# Nanobody mutations against the flavin reductase RutF

The target was the NADH-FMN oxidoreductase RutF, of the flavin reductase (DIM6/NTAB) family, from Hyphomicrobiales.

Target sequence: MFYHPSERDHGLPHDPLKAIVAPRPIGWISSQDSEGRLNLAPYSFFNLVADRPPIVMFSSYGRKDSVRNVEETGEFVCNLTTYDLREAVNATSAGLAHGESEFDAAGLATEASALVKPPRIAGVAAALECRYLKSDVLVGLDGQRSSNIIVYGEIVGCFIRDDLIVDGRFDMTAARTIARCGYMDYATVESLFVMHRPAGGGG

Starting nanobody, numbered sequentially rather than by an antibody scheme: EVQLVESGGGLVQPGRSLTLSCAASGFTLDFFEMGWYRQAPGKQRELVAAIFDRSTNYADSVKGRFTISRDNAKNSIYLQMNSLRPEDTALYYCAASADDMKRFDYWGQGTQVTVSS

All structures and changes in binding were computational predictions, and none was checked by experiment.

## 1. Phenylalanine 52 to glutamate

Mutating phenylalanine 52 to glutamate in the binder's CDR2 increased predicted affinity over the starting nanobody. Phe52 had only grazed target His14, whereas Glu52 lay against it and formed a hydrogen bond. A carboxylate can accept a hydrogen bond from histidine, which probably made it a better partner than the phenyl ring. This mutant became the working design.

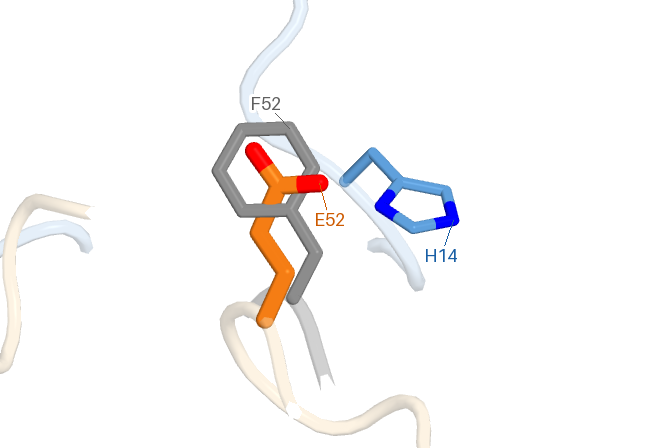
Phenylalanine 52 to glutamate beside target His14, with the old side chain gray, the new one orange and the target blue. Here and below, any dashes link polar atoms that lie close in one sampled model; the text follows the consensus of the predictions, so the two can differ.

## 2. Aspartate 99 to isoleucine, tyrosine 106 to leucine

The CDR3 mutant combining aspartate 99 to isoleucine with tyrosine 106 to leucine was far inferior by the score. In the working design, Asp99 formed a salt bridge with target Lys64, while Tyr106 rested on target Tyr61 and Lys64 and hydrogen-bonded to the Tyr61 backbone. The mutant could not be placed reliably on the target. Aliphatic side chains cannot supply those polar bonds, a plausible cause, although the mutations were not tested separately. Neither was kept.

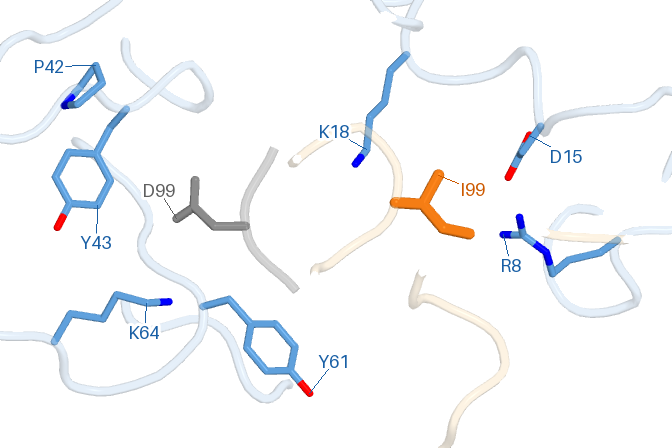
Aspartate 99 to isoleucine, with the mutant overlaid on the earlier design's pose, among target residues including Tyr61 and Lys64.

## 3. Glutamate 52 to lysine

Predicted affinity decreased on changing glutamate 52 to lysine, so Glu52 stayed. Lysine still touched target His14 but made no hydrogen bond to it, a role that binder Asp53 took over. Farther away, binder Asp100 lost contact with target Phe45, and binder Tyr106 with target Tyr61. The result suggested that His14 was better matched by an acidic acceptor at position 52 than by a positive donor.

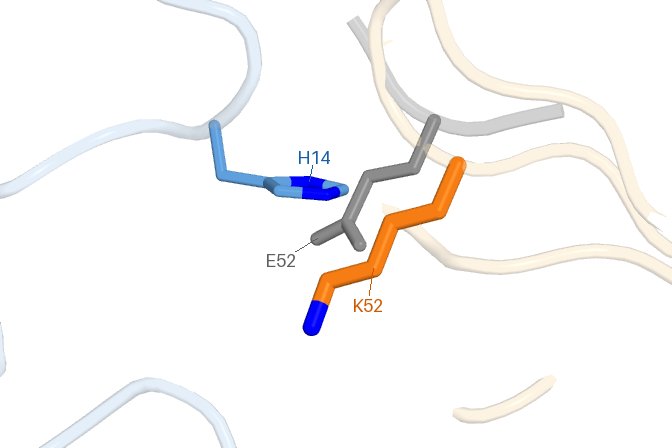
Glutamate 52 to lysine next to target His14.

## 4. Lysine 102 to arginine

Changing lysine 102 to arginine in CDR3 left predicted affinity essentially unchanged. Both side chains lay against target Ser93, which apparently accommodated either long, basic residue. Binder Tyr106 gained a hydrogen bond to target Lys64 while binder Asp99 lost its salt bridge there, and these shifts may have offset each other. The working design retained Lys102.

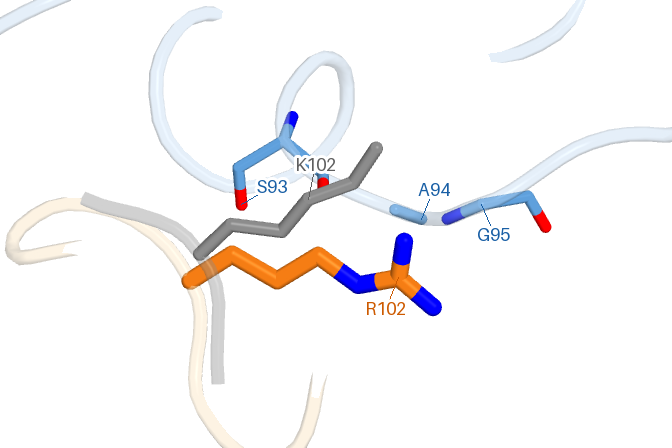
Lysine 102 to arginine alongside target Ser93, Ala94 and Gly95.

## 5. Phenylalanine 31 to glutamine, arginine 54 to asparagine

Together, phenylalanine 31 to glutamine in CDR1 and arginine 54 to asparagine in CDR2 gave a mutant that was superior by the score. Gln31 touched target Arg8, as phenylalanine had. Arg54 had merely brushed target Gly11, Leu12 and Pro13, but Asn54 hydrogen-bonded to the backbone of Leu12, and its own backbone bonded to that of Pro13. Binder Asp53 also gained contact with target His10 and Asp15, and binder Ser55 with Pro13.

The shorter side chain may have let CDR2 settle closer to this target loop, though neither mutation could be credited alone. Both entered the working design.

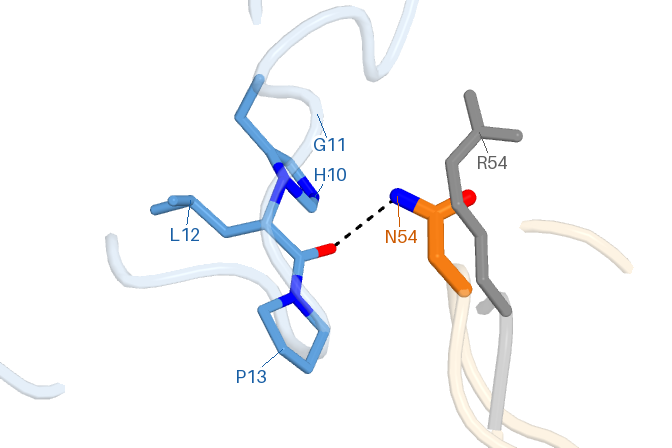
Arginine 54 to asparagine beside target His10, Gly11, Leu12 and Pro13.

## 6. Alanine 98 to tryptophan

The mutation of alanine 98 to tryptophan in CDR3 decreased predicted affinity and was dropped. Both residues sat against target Tyr61, but with tryptophan present, binder Tyr106 lost its own contact with that tyrosine. The bulky indole may have displaced a useful neighbor.

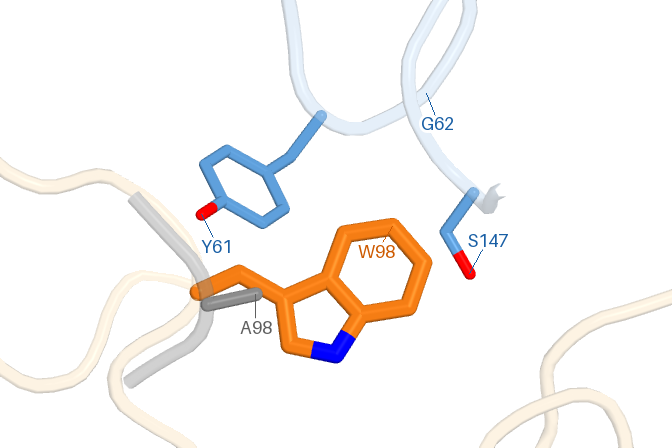
Alanine 98 to tryptophan near target Tyr61, Gly62 and Ser147.

## 7. Alanine 98 to lysine, aspartate 105 to phenylalanine

A large decrease in predicted affinity followed when alanine 98 to lysine was paired with aspartate 105 to phenylalanine. Ala98 had touched target Tyr61, and Asp105 had formed a salt bridge with target Lys64. No dependable binding arrangement emerged, so the new contacts were unknown. Removing an acid and adding a base could both have made CDR3 less suited to the area around Lys64. The working design was unchanged.

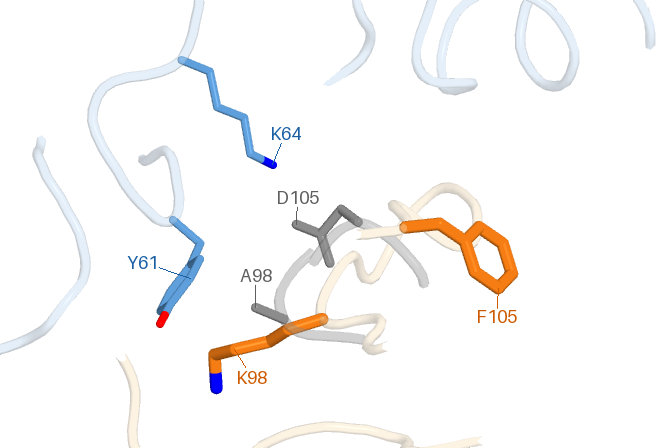
Alanine 98 to lysine and aspartate 105 to phenylalanine, with target Tyr61 and Lys64.

## 8. Aspartate 53 to histidine

The aspartate 53 to histidine mutant was inferior by the score. From CDR2, Asp53 had formed a salt bridge with target Arg8 and a hydrogen bond to the backbone of target Asp15. Histidine instead touched target His10 and Pro13 and bonded to the backbone of target Leu12. These contacts apparently did not make up for the lost charge pair, and Asp53 was retained.

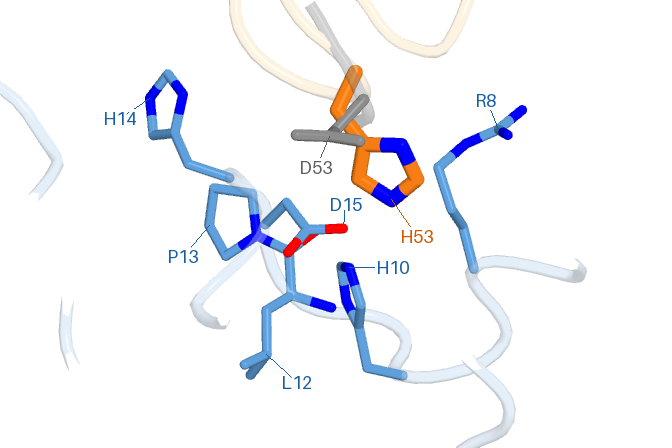
Aspartate 53 to histidine among target Arg8, His10, Leu12, Pro13, His14 and Asp15.

## 9. Glutamine 31 to arginine

Changing glutamine 31 to arginine decreased predicted affinity. The new side chain still reached target Arg8, but now placed a positive charge close to another. Repulsion was the likely cost, and the neutral Gln31 remained in the working design.

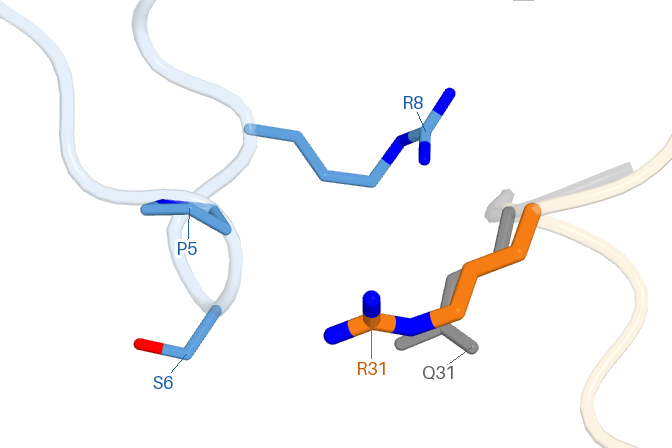
Glutamine 31 to arginine near target Pro5, Ser6 and Arg8.

## 10. Phenylalanine 32 to tryptophan, glutamate 52 to glutamine

With phenylalanine 32 to tryptophan in CDR1 and glutamate 52 to glutamine in CDR2, predicted affinity decreased sharply. Trp32 preserved the contact with target Tyr61, and binder Asp30 gained one with target Arg8. Gln52, however, lost the hydrogen bond to target His14 and only skimmed it and neighboring Pro13. Glutamine resembles glutamate in shape, so the charge may have mattered, but the larger ring at position 32 could also have contributed. Both mutations were discarded.

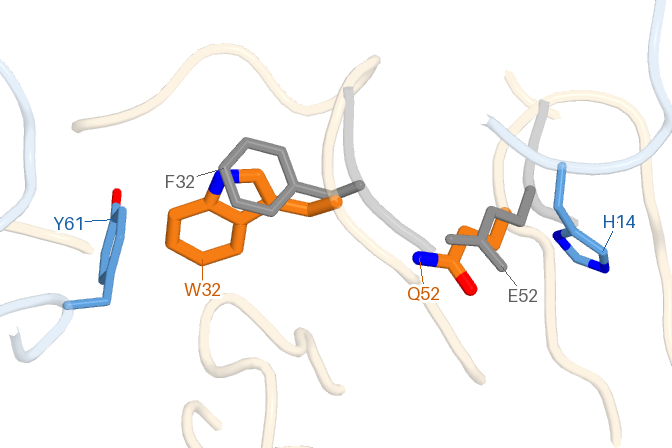
Glutamate 52 to glutamine and phenylalanine 32 to tryptophan, with target His14 and Tyr61.

## 11. Glutamine 31 to phenylalanine, glutamate 52 to lysine

Reverting glutamine 31 to phenylalanine while changing glutamate 52 to lysine produced a far inferior mutant by the score. Phe31 still touched target Arg8, now joined by binder Asp30, but Lys52 scarcely reached target Pro13 and His14, and the hydrogen bond was gone. Binder Asp53 no longer rested against target His10 and Asp15, nor binder Asp100 against target Phe45. Lysine had already been unfavorable in mutant 3, and the larger loss here might have reflected the reversion or the altered CDR2 background. Neither mutation was carried forward.

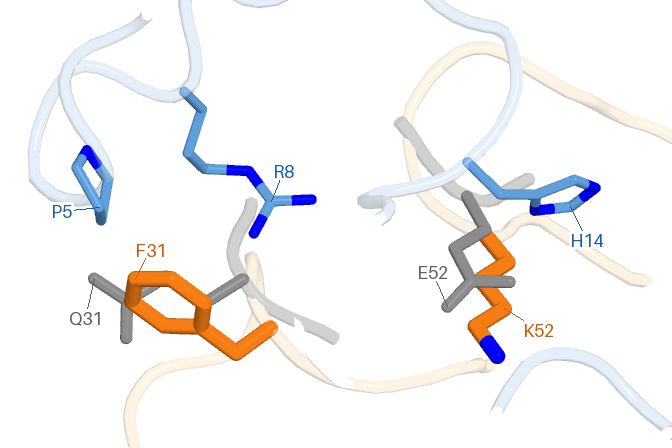
Glutamate 52 to lysine and glutamine 31 to phenylalanine, with target Pro5, Arg8 and His14.

## 12. Alanine 98 to glycine, methionine 101 to phenylalanine

Predicted affinity decreased for the CDR3 pair of alanine 98 to glycine and methionine 101 to phenylalanine. Without the methyl group, position 98 hardly met target Tyr61. Met101 had nestled among target Ile26, Pro42, Tyr43, Ser44, Arg180 and Tyr186. Phenylalanine occupied much the same pocket, gaining target Val89 but losing Arg180. Next door, binder Asp100 lost its salt bridge to Arg180 and its contact with target Phe45.

The rigid ring may have shifted the loop, or glycine may have loosened it. The working design kept Ala98 and Met101.

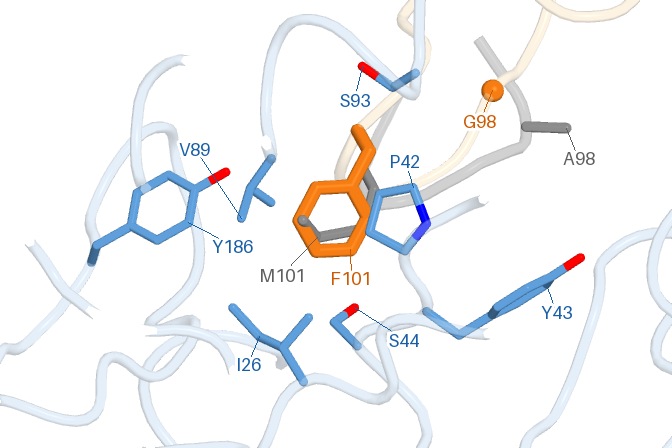
Methionine 101 to phenylalanine and alanine 98 to glycine, with target residues including Ile26, Tyr43, Val89 and Tyr186.

## 13. Serine 55 to tryptophan

Predicted affinity increased on changing serine 55 to tryptophan in CDR2. Both residues contacted target Pro13 and His14, while binder Asp53 lost some packing against target His14 and Asp15, so the contacts alone did not explain the gain. A broad indole may have covered the proline and histidine rings more fully than serine could. Trp55 joined the working design.

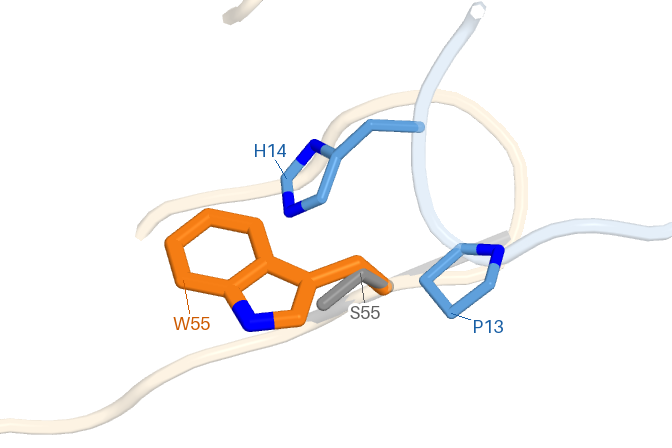
Serine 55 to tryptophan beside target Pro13 and His14.

## 14. Aspartate 53 to serine, alanine 98 to phenylalanine

The combination of aspartate 53 to serine and alanine 98 to phenylalanine was greatly inferior by the score and was not adopted. Ser53 made only glancing contacts, giving up the salt bridge to target Arg8 and the hydrogen bonds to target His10 and the Asp15 backbone. Binder Asn54 also lost its bonds to the target backbone at Leu12 and Pro13. Phe98 remained against target Tyr61. Asp53 may therefore have helped hold CDR2 in place, although added bulk at position 98 could have shared the blame.

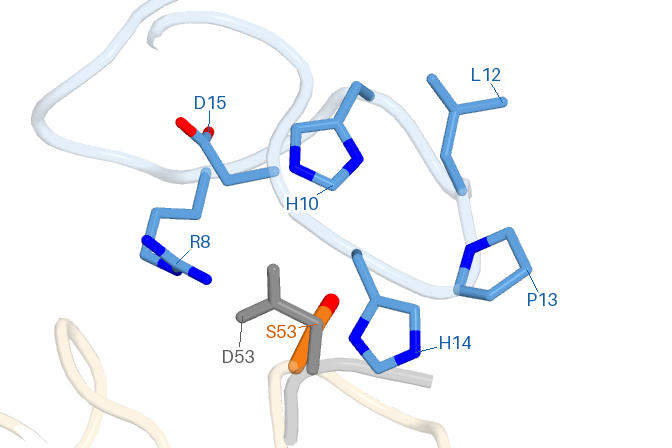
Aspartate 53 to serine among target Arg8, His10, Leu12, Pro13, His14 and Asp15.

## 15. Phenylalanine 32 to proline, alanine 98 to lysine

Mutating phenylalanine 32 to proline along with alanine 98 to lysine decreased predicted affinity steeply. Phe32 had leaned on target Tyr61, whereas proline made no lasting target contact. Lys98 still touched Tyr61. Elsewhere, binder Asp53 came close to the like-charged target Asp15, and binder Asp100 lost packing against target Ser44. Loss of the aromatic ring, proline's backbone constraint and the longer, charged lysine were all possible causes. Neither mutation was kept.

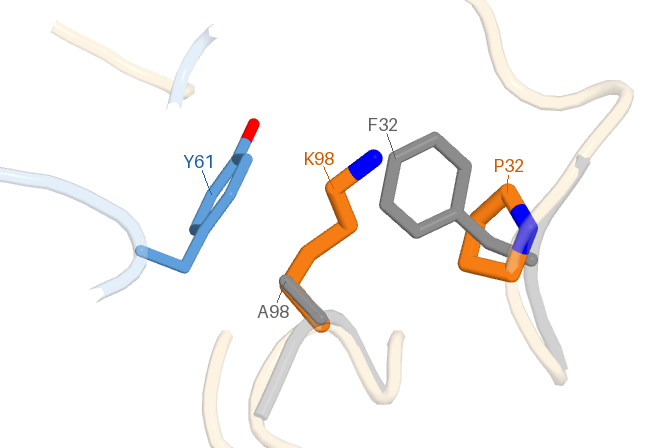
Alanine 98 to lysine and phenylalanine 32 to proline, with target Tyr61.

## The final design

The best design overall was mutant 13, which carried phenylalanine 31 to glutamine, phenylalanine 52 to glutamate, arginine 54 to asparagine and serine 55 to tryptophan. It was far superior to the starting nanobody by the score, and its interface was predicted with moderate confidence.

Final sequence: EVQLVESGGGLVQPGRSLTLSCAASGFTLDQFEMGWYRQAPGKQRELVAAIEDNWTNYADSVKGRFTISRDNAKNSIYLQMNSLRPEDTALYYCAASADDMKRFDYWGQGTQVTVSS

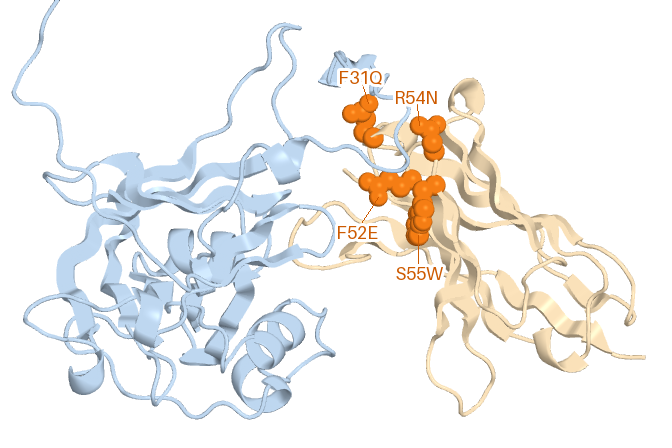
The whole final complex, with the target pale blue, the binder pale orange and the side chains that differ from the start as orange spheres.

## What the predictions favored

Against the target loop from Arg8 to Asp15, the predictions favored an acidic CDR2, with Glu52 hydrogen-bonding to target His14 and Asp53 pairing with target Arg8. A large aromatic residue at binder position 55 suited target Pro13 and His14. Neutral amides at binder positions 31 and 54 were favored as a pair, with Asn54 bonding to the target backbone.

CDR3 carried much of the remaining interface, and no mutant altering it improved predicted affinity. Binder Asp100, never itself mutated, formed salt bridges with target Lys18, Arg24 and Arg180, while the flexible, hydrophobic Met101 filled the adjacent pocket. Binder Asp99 and Asp105 paired with target Lys64. Around target Tyr61, the favored binder arrangement was a small Ala98 with aromatic Phe32 and Tyr106. Binder position 102 accepted lysine or arginine.

Single mutations argued against positive charge at binder positions 31 and 52, loss of the acid at 53, and bulk at 98. Replacing binder Phe32, Asp99, Met101, Asp105 or Tyr106 also looked unfavorable in the predictions, but that evidence came only from paired mutations.